The target is a carboxypeptidase regulatory-like domain-containing protein from Phaeodactylibacter sp.

Target sequence: MKKIILFLIVFLATWAATGQQASLSGTILRPDGTALVGITVKLLDAQGQLVGATGVGGGGSYQFANLPAGQEYTVVPELQGQPLLDVSTLDMVLGARHILGLQLLDSPLKVLAADANLSNSLTTFDLVLIRQLILGMAGEFPVDWRFVRTTTQFQNPENPWMGVTGDSPSVLLEGDVSGFNFFALKIGDLSW

Starting minibinder: VDYTAETLRAIGEEMNSLFRRFAFDDGDTAPDAGKDAKRPDESMAEWEARFNAHLREILERYE

The two are predicted to dock like this:
């Protein structure tokens, strides 16, 4: 009788410690649907602690399996290196035309990509930073890539920092979540 | 507006010259920085307005 009760208590404690588990997955692709090499996807818990990291597969897919359910997680994609990849004079011209009111960029995602210093504005200073890096005069961008939830809705497309919904990189993981997708935006690439 | 490779190269050269002439807040030794560089009594907004006027002229030449 006592041995059976103790054994059951140990099993119950073991089951309670493993709890409900779930998976969190999605894709990270450029707006044209192409995948990237070298993305690291970090996972933070509700306290901001790093609890996982994974790569991205050849089709842009990532997955975190066996996560404790009932918790909030934040997905943090990162990619560094090649700060001027896909950045050319054409992109500078397109950014300049937008700033001057000659022809606006045709996507709020391009406006976000043009914000090279992450100031939540698009000004000539963004063009100065990009060109200084091209000439070897300035240090670096704050980030080389910006990641935006594919569910983001822009209430003000010309000012994509205001009236934004669906952009949270966080999710309360009650059960399996799939399709937690991001656009990857190369800072300074406006010609896509 | 469609740009040829030759036109983009020309615009790029003019933009390089513009950036060098309109240097601000650095030790840049570009030959013509002294004339168009940001002045100590000029606000950033005033400097930007002068810069943008020249940038507009460059782009309008190639339209």
């Amino acid at each position: 009788m006592k041995k059976i009760i103790l054994f059951l208590i140990v099993f119950l404690a073991t089951w309670a410690a493993t709890g409900q588990q779930a998976s969190l997955s999605g894709t990270i692709l450029r707006p044209d649907g192409t995948a990237l090499v070298g993305i690291t996807v970090k996972l933070l818990d509700a306290q901001g602690q790093l609890v996982g990291a994974t790569g991205v597969g050849g089709g842009g897919s990532y997955q975190f399996a066996n996560l404790p359910a009932g918790q909030e997680y934040t997905v943090v994609p990162e990619l560094q290196g090649q700060p001027l990849l896909d950045v050319s004079t054409l992109d500078m011209v397109l950014g300049a035309r937008h700033i001057l009111g000659l022809q606006l960029l045709d996507s709020p995602l391009k406006v976000l990509a043009a914000d090279a210093n992450l100031s939540n504005s698009l000004t000539t200073f963004d063009l100065v930073l990009i060109r200084q890096l091209i000439l070897g005069m300035a240090g670096e961008f704050p980030v080389d890539w910006r990641f935006v939830r594919t569910t983001t809705q822009f209430q003000n497309p010309e000012n994509p920092w205001m009236g934004v919904t669906g952009d949270s990189p966080s999710v309360l993981l009650e059960g399996d979540v799939s399709g937690f997708n991001f656009f990857a935006l190369k800072i300074g690439d406006l010609s896509w | 507006v469609d740009y040829t490779a030759e036109t983009l190269r020309a615009i790029g050269e003019e933009m390089n010259s513009l950036f060098r002439r309109f240097a601000f807040d650095d030790g840049d030794t570009a030959p013509d920085a002294g004339k168009d560089a940001k002045r100590p009594d000029e606000s950033m907004a005033e400097w930007e307005a002068r810069f943008n006027a020249h940038l507009r002229e460059i782009l309008e030449r190639y339209e």

All structures and binding effects here are predictions from computer-built interfaces, not measurements.

## Mutant 1

Trp47, in the binder's second helix, rests against the target's Phe125. Is p.Trp47Tyr likely to reinforce the interaction?

No, it likely undermines it, and the mutant cannot be placed reliably on the target. The smaller ring may cover Phe125 less well. The starting design remains the baseline.

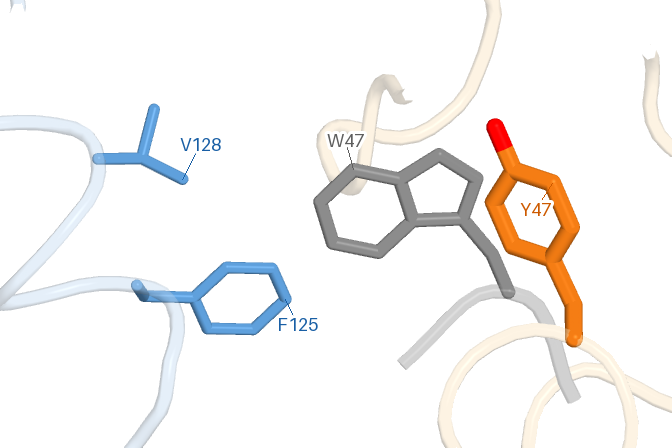
p.Trp47Tyr near Phe125 and Val128, with the old side chain gray, the new one orange and target residues blue. These views use one predicted model apiece and draw its polar contacts as dashes; the discussion ignores those that don't recur across predictions.

## Mutant 2

Asn52, also in the second helix, touches the target's Leu100. Does p.Asn52Leu make a better binder?

Yes, by prediction, and it becomes the baseline. Leu52 meets both Leu100 and the target's Thr124, and a hydrocarbon probably suits this greasy surface better than an amide. Some contacts elsewhere fade, but binder Asp25 gains a salt bridge to target Arg131.

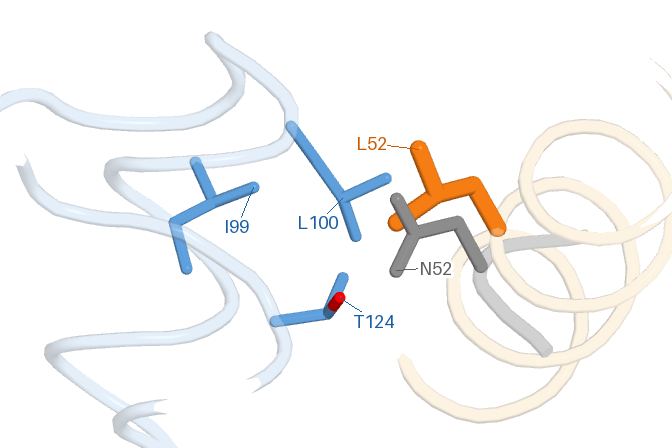
p.Asn52Leu with target Ile99, Leu100 and Thr124.

## Mutant 3

In the first helix, Asn16 hydrogen-bonds to the target's Arg131, and Phe19 lies against its Leu127, Val128 and Arg131. Leu55, in the second, touches target Ala96 and Leu100. What verdict describes the predicted effect of p.Asn16Tyr + p.Phe19Asp + p.Leu55Phe on binding?

Decline. It is steep, no dependable pose emerges, and the baseline stays. Putting a charge on a hydrophobic patch is a plausible cause, though all three substitutions could contribute.

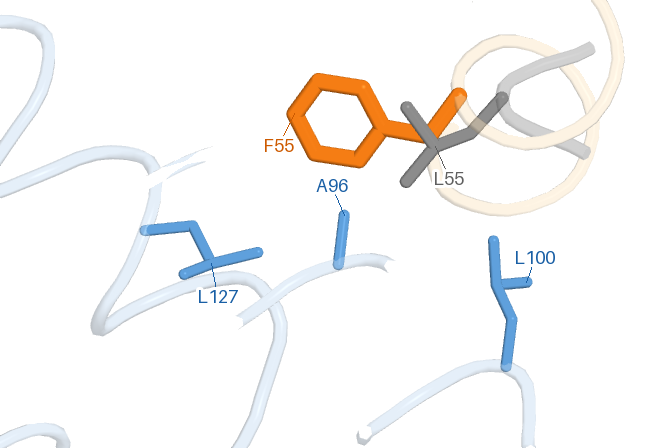
p.Leu55Phe with target Ala96, Leu100 and Leu127.

## Mutant 4

Arg20 grazes the target's Arg131. Arg56 leans on target Leu100 and hydrogen-bonds to its backbone, while Leu59 nestles among target Ala96, Arg97 and Leu102. Does p.Arg20Tyr + p.Arg56Met + p.Leu59Tyr weaken the binder's hold?

Yes, the predicted hold is greatly reduced, with no reliable pose, so the mutant is dropped. Methionine cannot supply arginine's side-chain hydrogen bond, and tyrosine may fit Leu59's niche poorly.

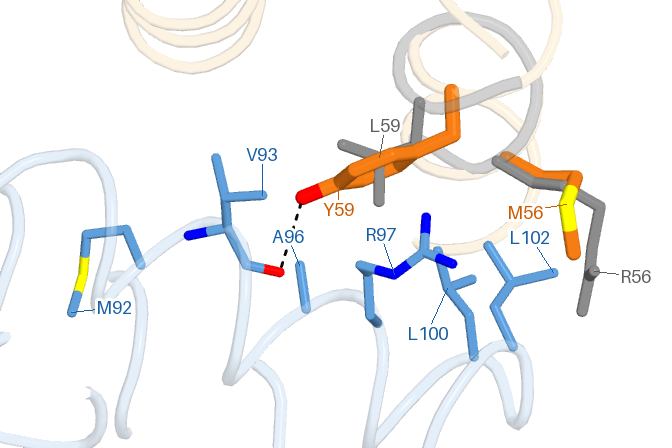
p.Leu59Tyr + p.Arg56Met with target Ala96, Arg97, Leu100 and Leu102.

## Mutant 5

The binder's last residue, Glu63, forms a salt bridge with the target's Arg97. Is p.Glu63Asp likely to harm binding?

No, it is likely beneficial, and it joins the baseline. The bridge persists, and binder Leu8 picks up target Thr89. The shorter acid may lose less freedom on pairing with arginine.

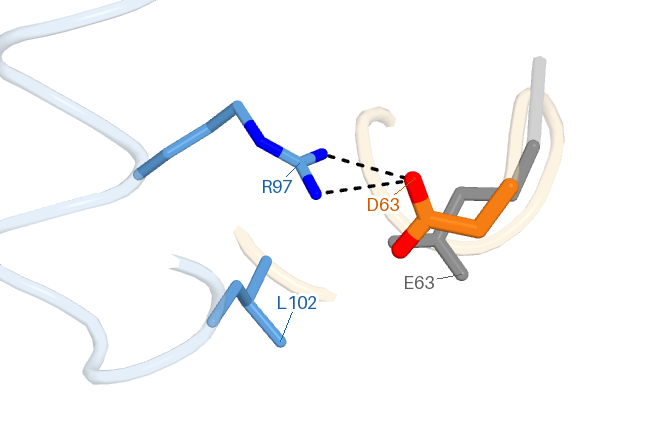
p.Glu63Asp with target Arg97 and Leu102.

## Mutant 6

Phe24, in the loop between the helices, touches the target's Thr124 and Val128. Ala10 and His54 have no steady partner on the target. Is p.Ala10Gln + p.Phe24Tyr + p.His54Glu worth making?

Not for binding: little change is expected, and the baseline stands. Tyr24 keeps Val128, leaves Thr124 and makes a backbone hydrogen bond with target Gln132. The other two stay out of contact. Opposing effects could be cancelling.

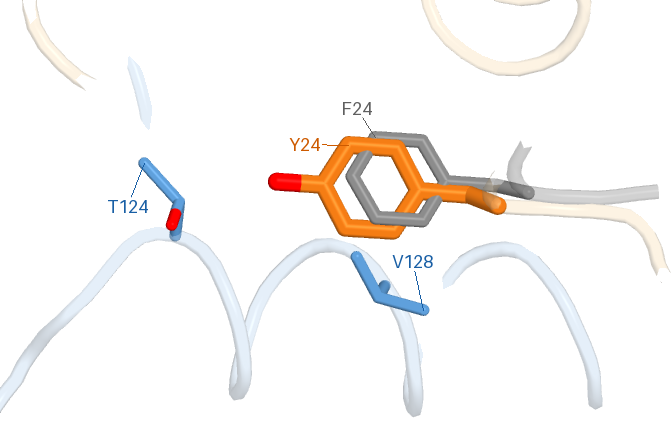
p.Phe24Tyr with target Thr124 and Val128.

## Mutant 7

Near the N-terminus, Tyr3 touches the target's Leu90 and Val93 and hydrogen-bonds to its Arg97. Asp25 pairs with target Arg131 and touches Met137, and Glu60 rests on target Leu102. Is p.Tyr3Phe + p.Asp25Phe + p.Glu60Lys likely to reinforce the interaction?

No, it likely undermines it and is discarded. Phe3 keeps its packing but lacks the hydrogen-bonding hydroxyl, Phe25 trades the salt bridge for contact with target Gln132, and Lys60 finds no steady partner. Losing polar links to both arginines may explain the drop.

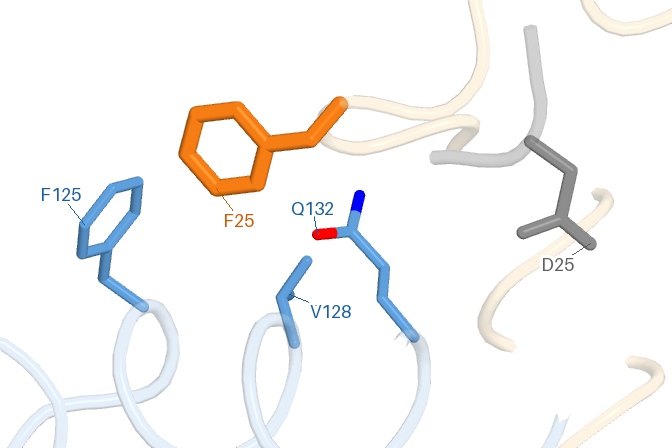
p.Asp25Phe with target Phe125, Val128 and Gln132, the old binder laid onto the new pose.

## Mutant 8

Leu8, in the first helix, sits against the target's Thr89 and Leu90. Arg56 bonds to the backbone of target Leu100, and Leu59 touches target Ala96, Arg97 and Leu102. Does p.Leu8Phe + p.Arg56His + p.Leu59Phe make a better binder?

No, it is predicted to be far worse, and the baseline holds. Phe8 shifts to Leu90 and Val93 of the target, His56 loses the hydrogen bond, and Phe59 spreads onto Val93 and Leu100. The bulky rings may displace neighbors, since binder Tyr3 and Glu60 each lose a contact.

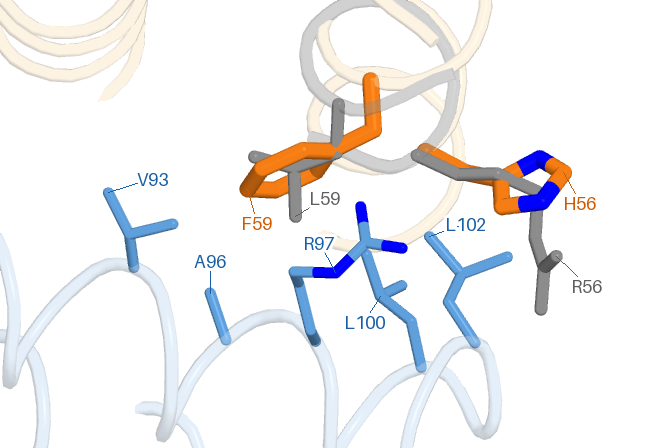
p.Leu59Phe + p.Arg56His with target Val93, Ala96, Arg97, Leu100 and Leu102.

## Mutant 9

In the binder's loop, Phe24 touches the target's Thr124 and Val128, while Ala23 and Asp28 make no lasting contact. What is predicted for binding with p.Ala23Gly + p.Phe24Tyr + p.Asp28Ser?

Improvement. All three enter the baseline. Tyr24 retains only Val128, binder Leu52 picks up Thr124, and Gly23 and Ser28 remain off the target. The loop may settle more comfortably, but no single substitution can be credited.

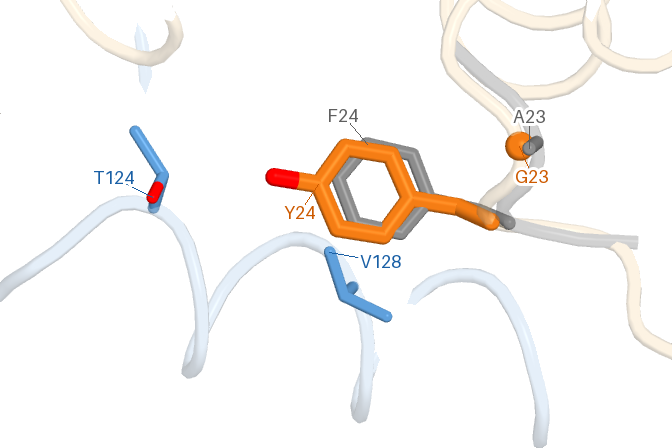
p.Phe24Tyr + p.Ala23Gly with target Thr124 and Val128.

## Mutant 10

Tyr24 rests on the target's Val128, Asp63 pairs with its Arg97, and Ala30 has no steady contact. Does p.Tyr24Phe + p.Ala30Ser + p.Asp63Glu loosen the binder's hold?

Yes, the modelled hold is much reduced, and the baseline is kept. Phe24 and Glu63 keep the same partners, but target Arg131 switches from binder Asp25 to Asp26, and Glu60 leaves target Leu102. Reversing the favorable p.Glu63Asp may contribute, although the contacts hardly explain so large a fall.

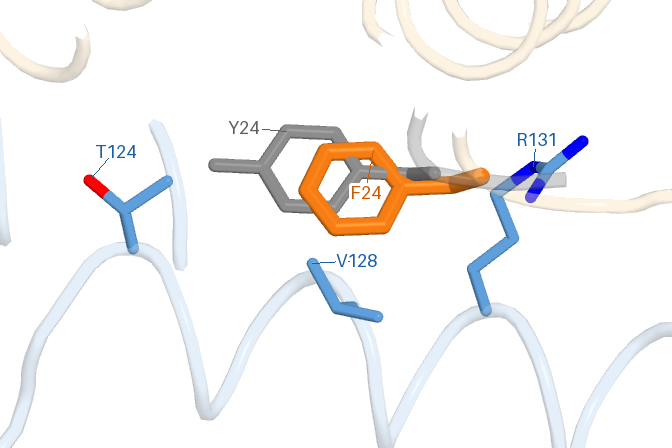
p.Tyr24Phe with target Thr124, Val128 and Arg131.

## Mutant 11

Phe19 now touches the target's Met92, Leu127, Val128 and Arg131. Asp25 pairs with that arginine, and Leu55 lies on target Ala96 and Leu100. Is p.Phe19Gln + p.Asp25Trp + p.Leu55Tyr likely to harm binding?

Yes, likely very harmful, so it is set aside. Gln19 loses Met92 and Leu127, Trp25 lies on target Leu135 and Met137 without a salt bridge, and Tyr55 moves to Leu127. Extra first-helix contacts apparently cannot make up for these changes.

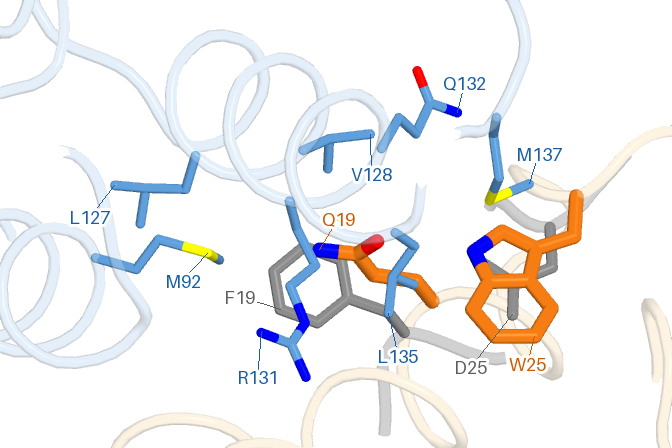
p.Phe19Gln + p.Asp25Trp with target Met92, Leu127, Val128, Arg131, Leu135 and Met137.

## Mutant 12

Met15, in the first helix, rests on the target's Met92. Glu48 brushes target Thr124, and Glu60 touches target Leu102. Is p.Met15Asp + p.Glu48His + p.Glu60Tyr worth making?

Probably not: binding is predicted to fall sharply, the pose is uncertain, and the baseline stays. Asp15 is a reasonable suspect, since burying a carboxylate against methionine costs it its water.

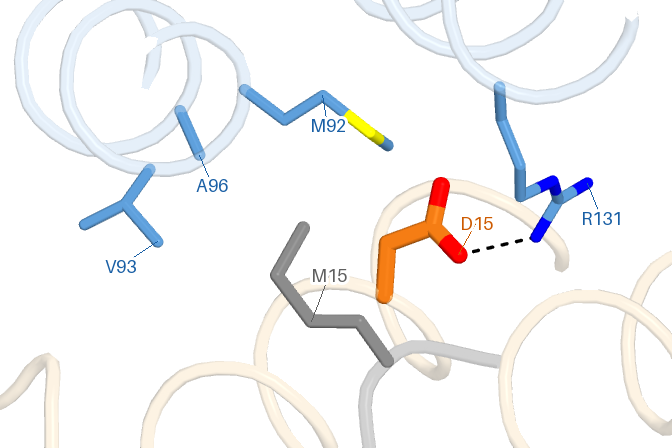
p.Met15Asp with target Met92, Val93, Ala96 and Arg131.

## Mutant 13

His54, in the second helix, has no steady contact with the target. Is p.His54Glu alone likely to reinforce the interaction?

No, it likely undermines it and is not kept. Glu54 makes no contact either, so the interface offers no explanation. In mutant 6, companion substitutions or the different baseline may have masked this cost.

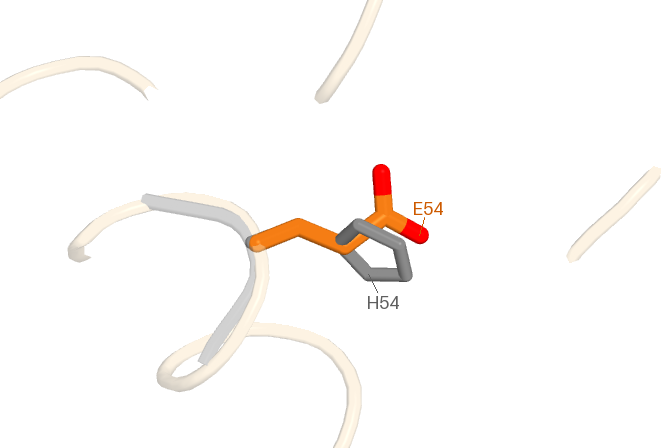
p.His54Glu, with no target residue close enough to draw.

## Mutant 14

Val1 touches the target's Arg97 and Gln103. Phe19 covers the patch around target Leu127, and Leu59 sits by target Ala96, Arg97 and Leu102. Does p.Val1Ala + p.Phe19Asp + p.Leu59Thr make a better binder?

No, a far worse one is predicted, with no trustworthy pose, and the baseline stands. All three shrink a nonpolar side chain, probably stripping packing from both ends of the site.

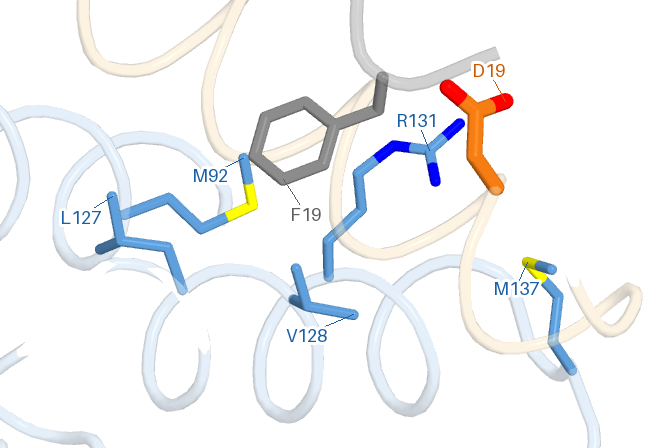
p.Phe19Asp, laid onto the earlier design's pose, with target Met92, Leu127, Val128 and Arg131.

## Mutant 15

Phe19 packs against the target's Met92, Leu127, Val128 and Arg131, Asp25 pairs with that arginine, and Arg56 bonds to the backbone of target Leu100. Which word sums up the predicted effect of p.Phe19Glu + p.Asp25Phe + p.Arg56Phe on binding?

Decline. It is large, and the baseline remains. Glu19 takes over the salt bridge but abandons the hydrophobic residues. Phe25 lies on target Leu135 and Met137, and Phe56 packs without a hydrogen bond. A relocated charge pair seems a poor trade for these losses.

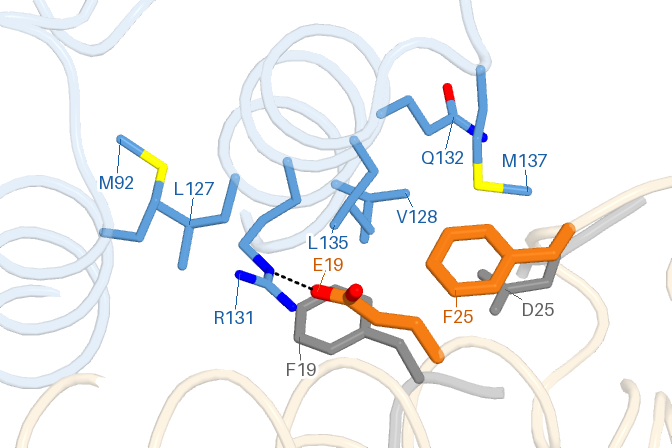
p.Phe19Glu + p.Asp25Phe with target Met92, Leu127, Val128, Arg131, Leu135 and Met137.

## Mutant 16

Ala10, in the first helix, makes no lasting target contact. Does p.Ala10Gln weaken the hold?

No, the predicted hold is essentially unaffected, and the baseline is unchanged. Gln10 also stays clear of the target, which probably explains the tolerance.

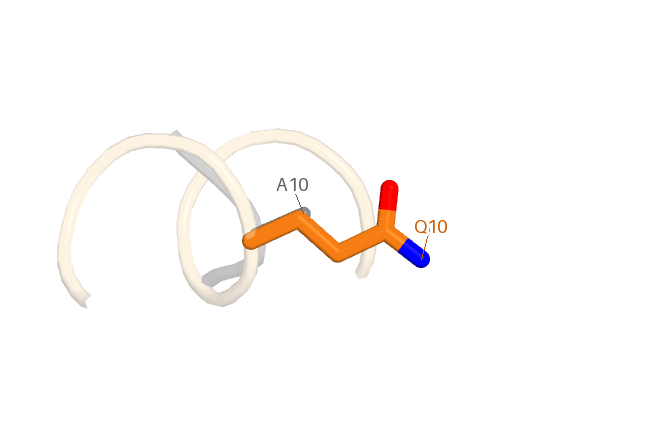
p.Ala10Gln, with no target residue within drawing range.

## Mutant 17

In the current baseline, neither Ala10, Leu18 nor Trp47 steadily touches the target. Is p.Ala10Gln + p.Leu18Ala + p.Trp47Lys likely to harm binding?

No, it is likely beneficial, and all three are kept. None makes contact, but binder Ile11 and Met15 gain target Val93, while Leu55 leaves target Ala96 and Leu100. The helices may sit differently. Since p.Ala10Gln alone is neutral, the other two probably matter. Trp47 has lost the contact it had before mutant 1, which may explain why it is now replaceable.

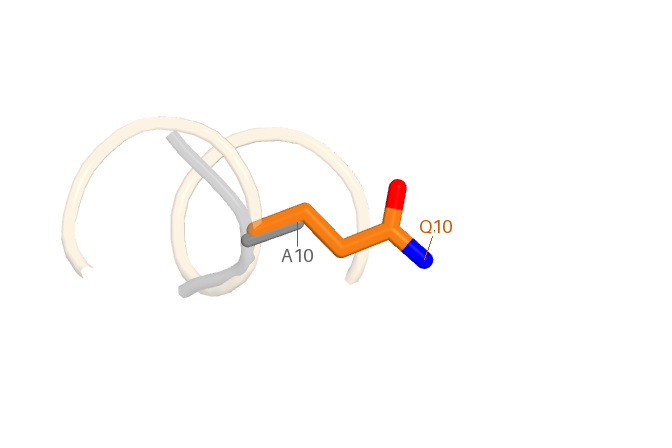
p.Ala10Gln in the triple mutant, with no target residue near enough to show.

## What the predictions favor

Mutant 17 is the best design overall, predicted to bind far better than the start and with a confidently modelled interface. It carries p.Ala10Gln + p.Leu18Ala + p.Ala23Gly + p.Phe24Tyr + p.Asp28Ser + p.Trp47Lys + p.Asn52Leu + p.Glu63Asp.

Final sequence: VDYTAETLRQIGEEMNSAFRRFGYDDGSTAPDAGKDAKRPDESMAEKEARFLAHLREILERYD

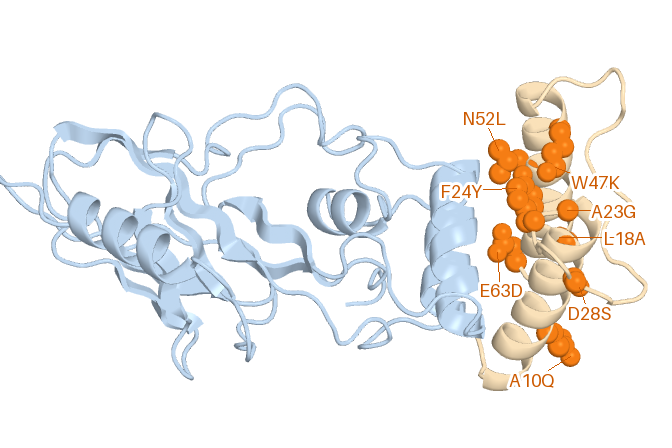
The final complex, with the target pale blue, the binder pale orange and side chains that differ from the start as orange spheres.

The predictions favor nonpolar cover for the target's helical surface. Binder Leu8, Ile11 and Met15 serve the stretch from target Thr89 to Val93, and Leu52 and Leu59 serve Ala96 to Leu102. Aromatic rings at binder positions 19, 24 and 51 cover target Thr124, Leu127 and Val128.

Polar partners complete the fit: binder Tyr3 and a short acid at 63 for target Arg97, Asn16 and Asp25 for target Arg131, Glu48 for target Thr124, and Arg56 for the backbone of target Leu100.

The predictions argue against polar or charged residues at binder positions 15 and 19, rings at 8, 25, 55 and 59, and losing Arg56, although these warnings all come from combined substitutions. They also disfavor glutamate at 54, a position that matters without touching the target.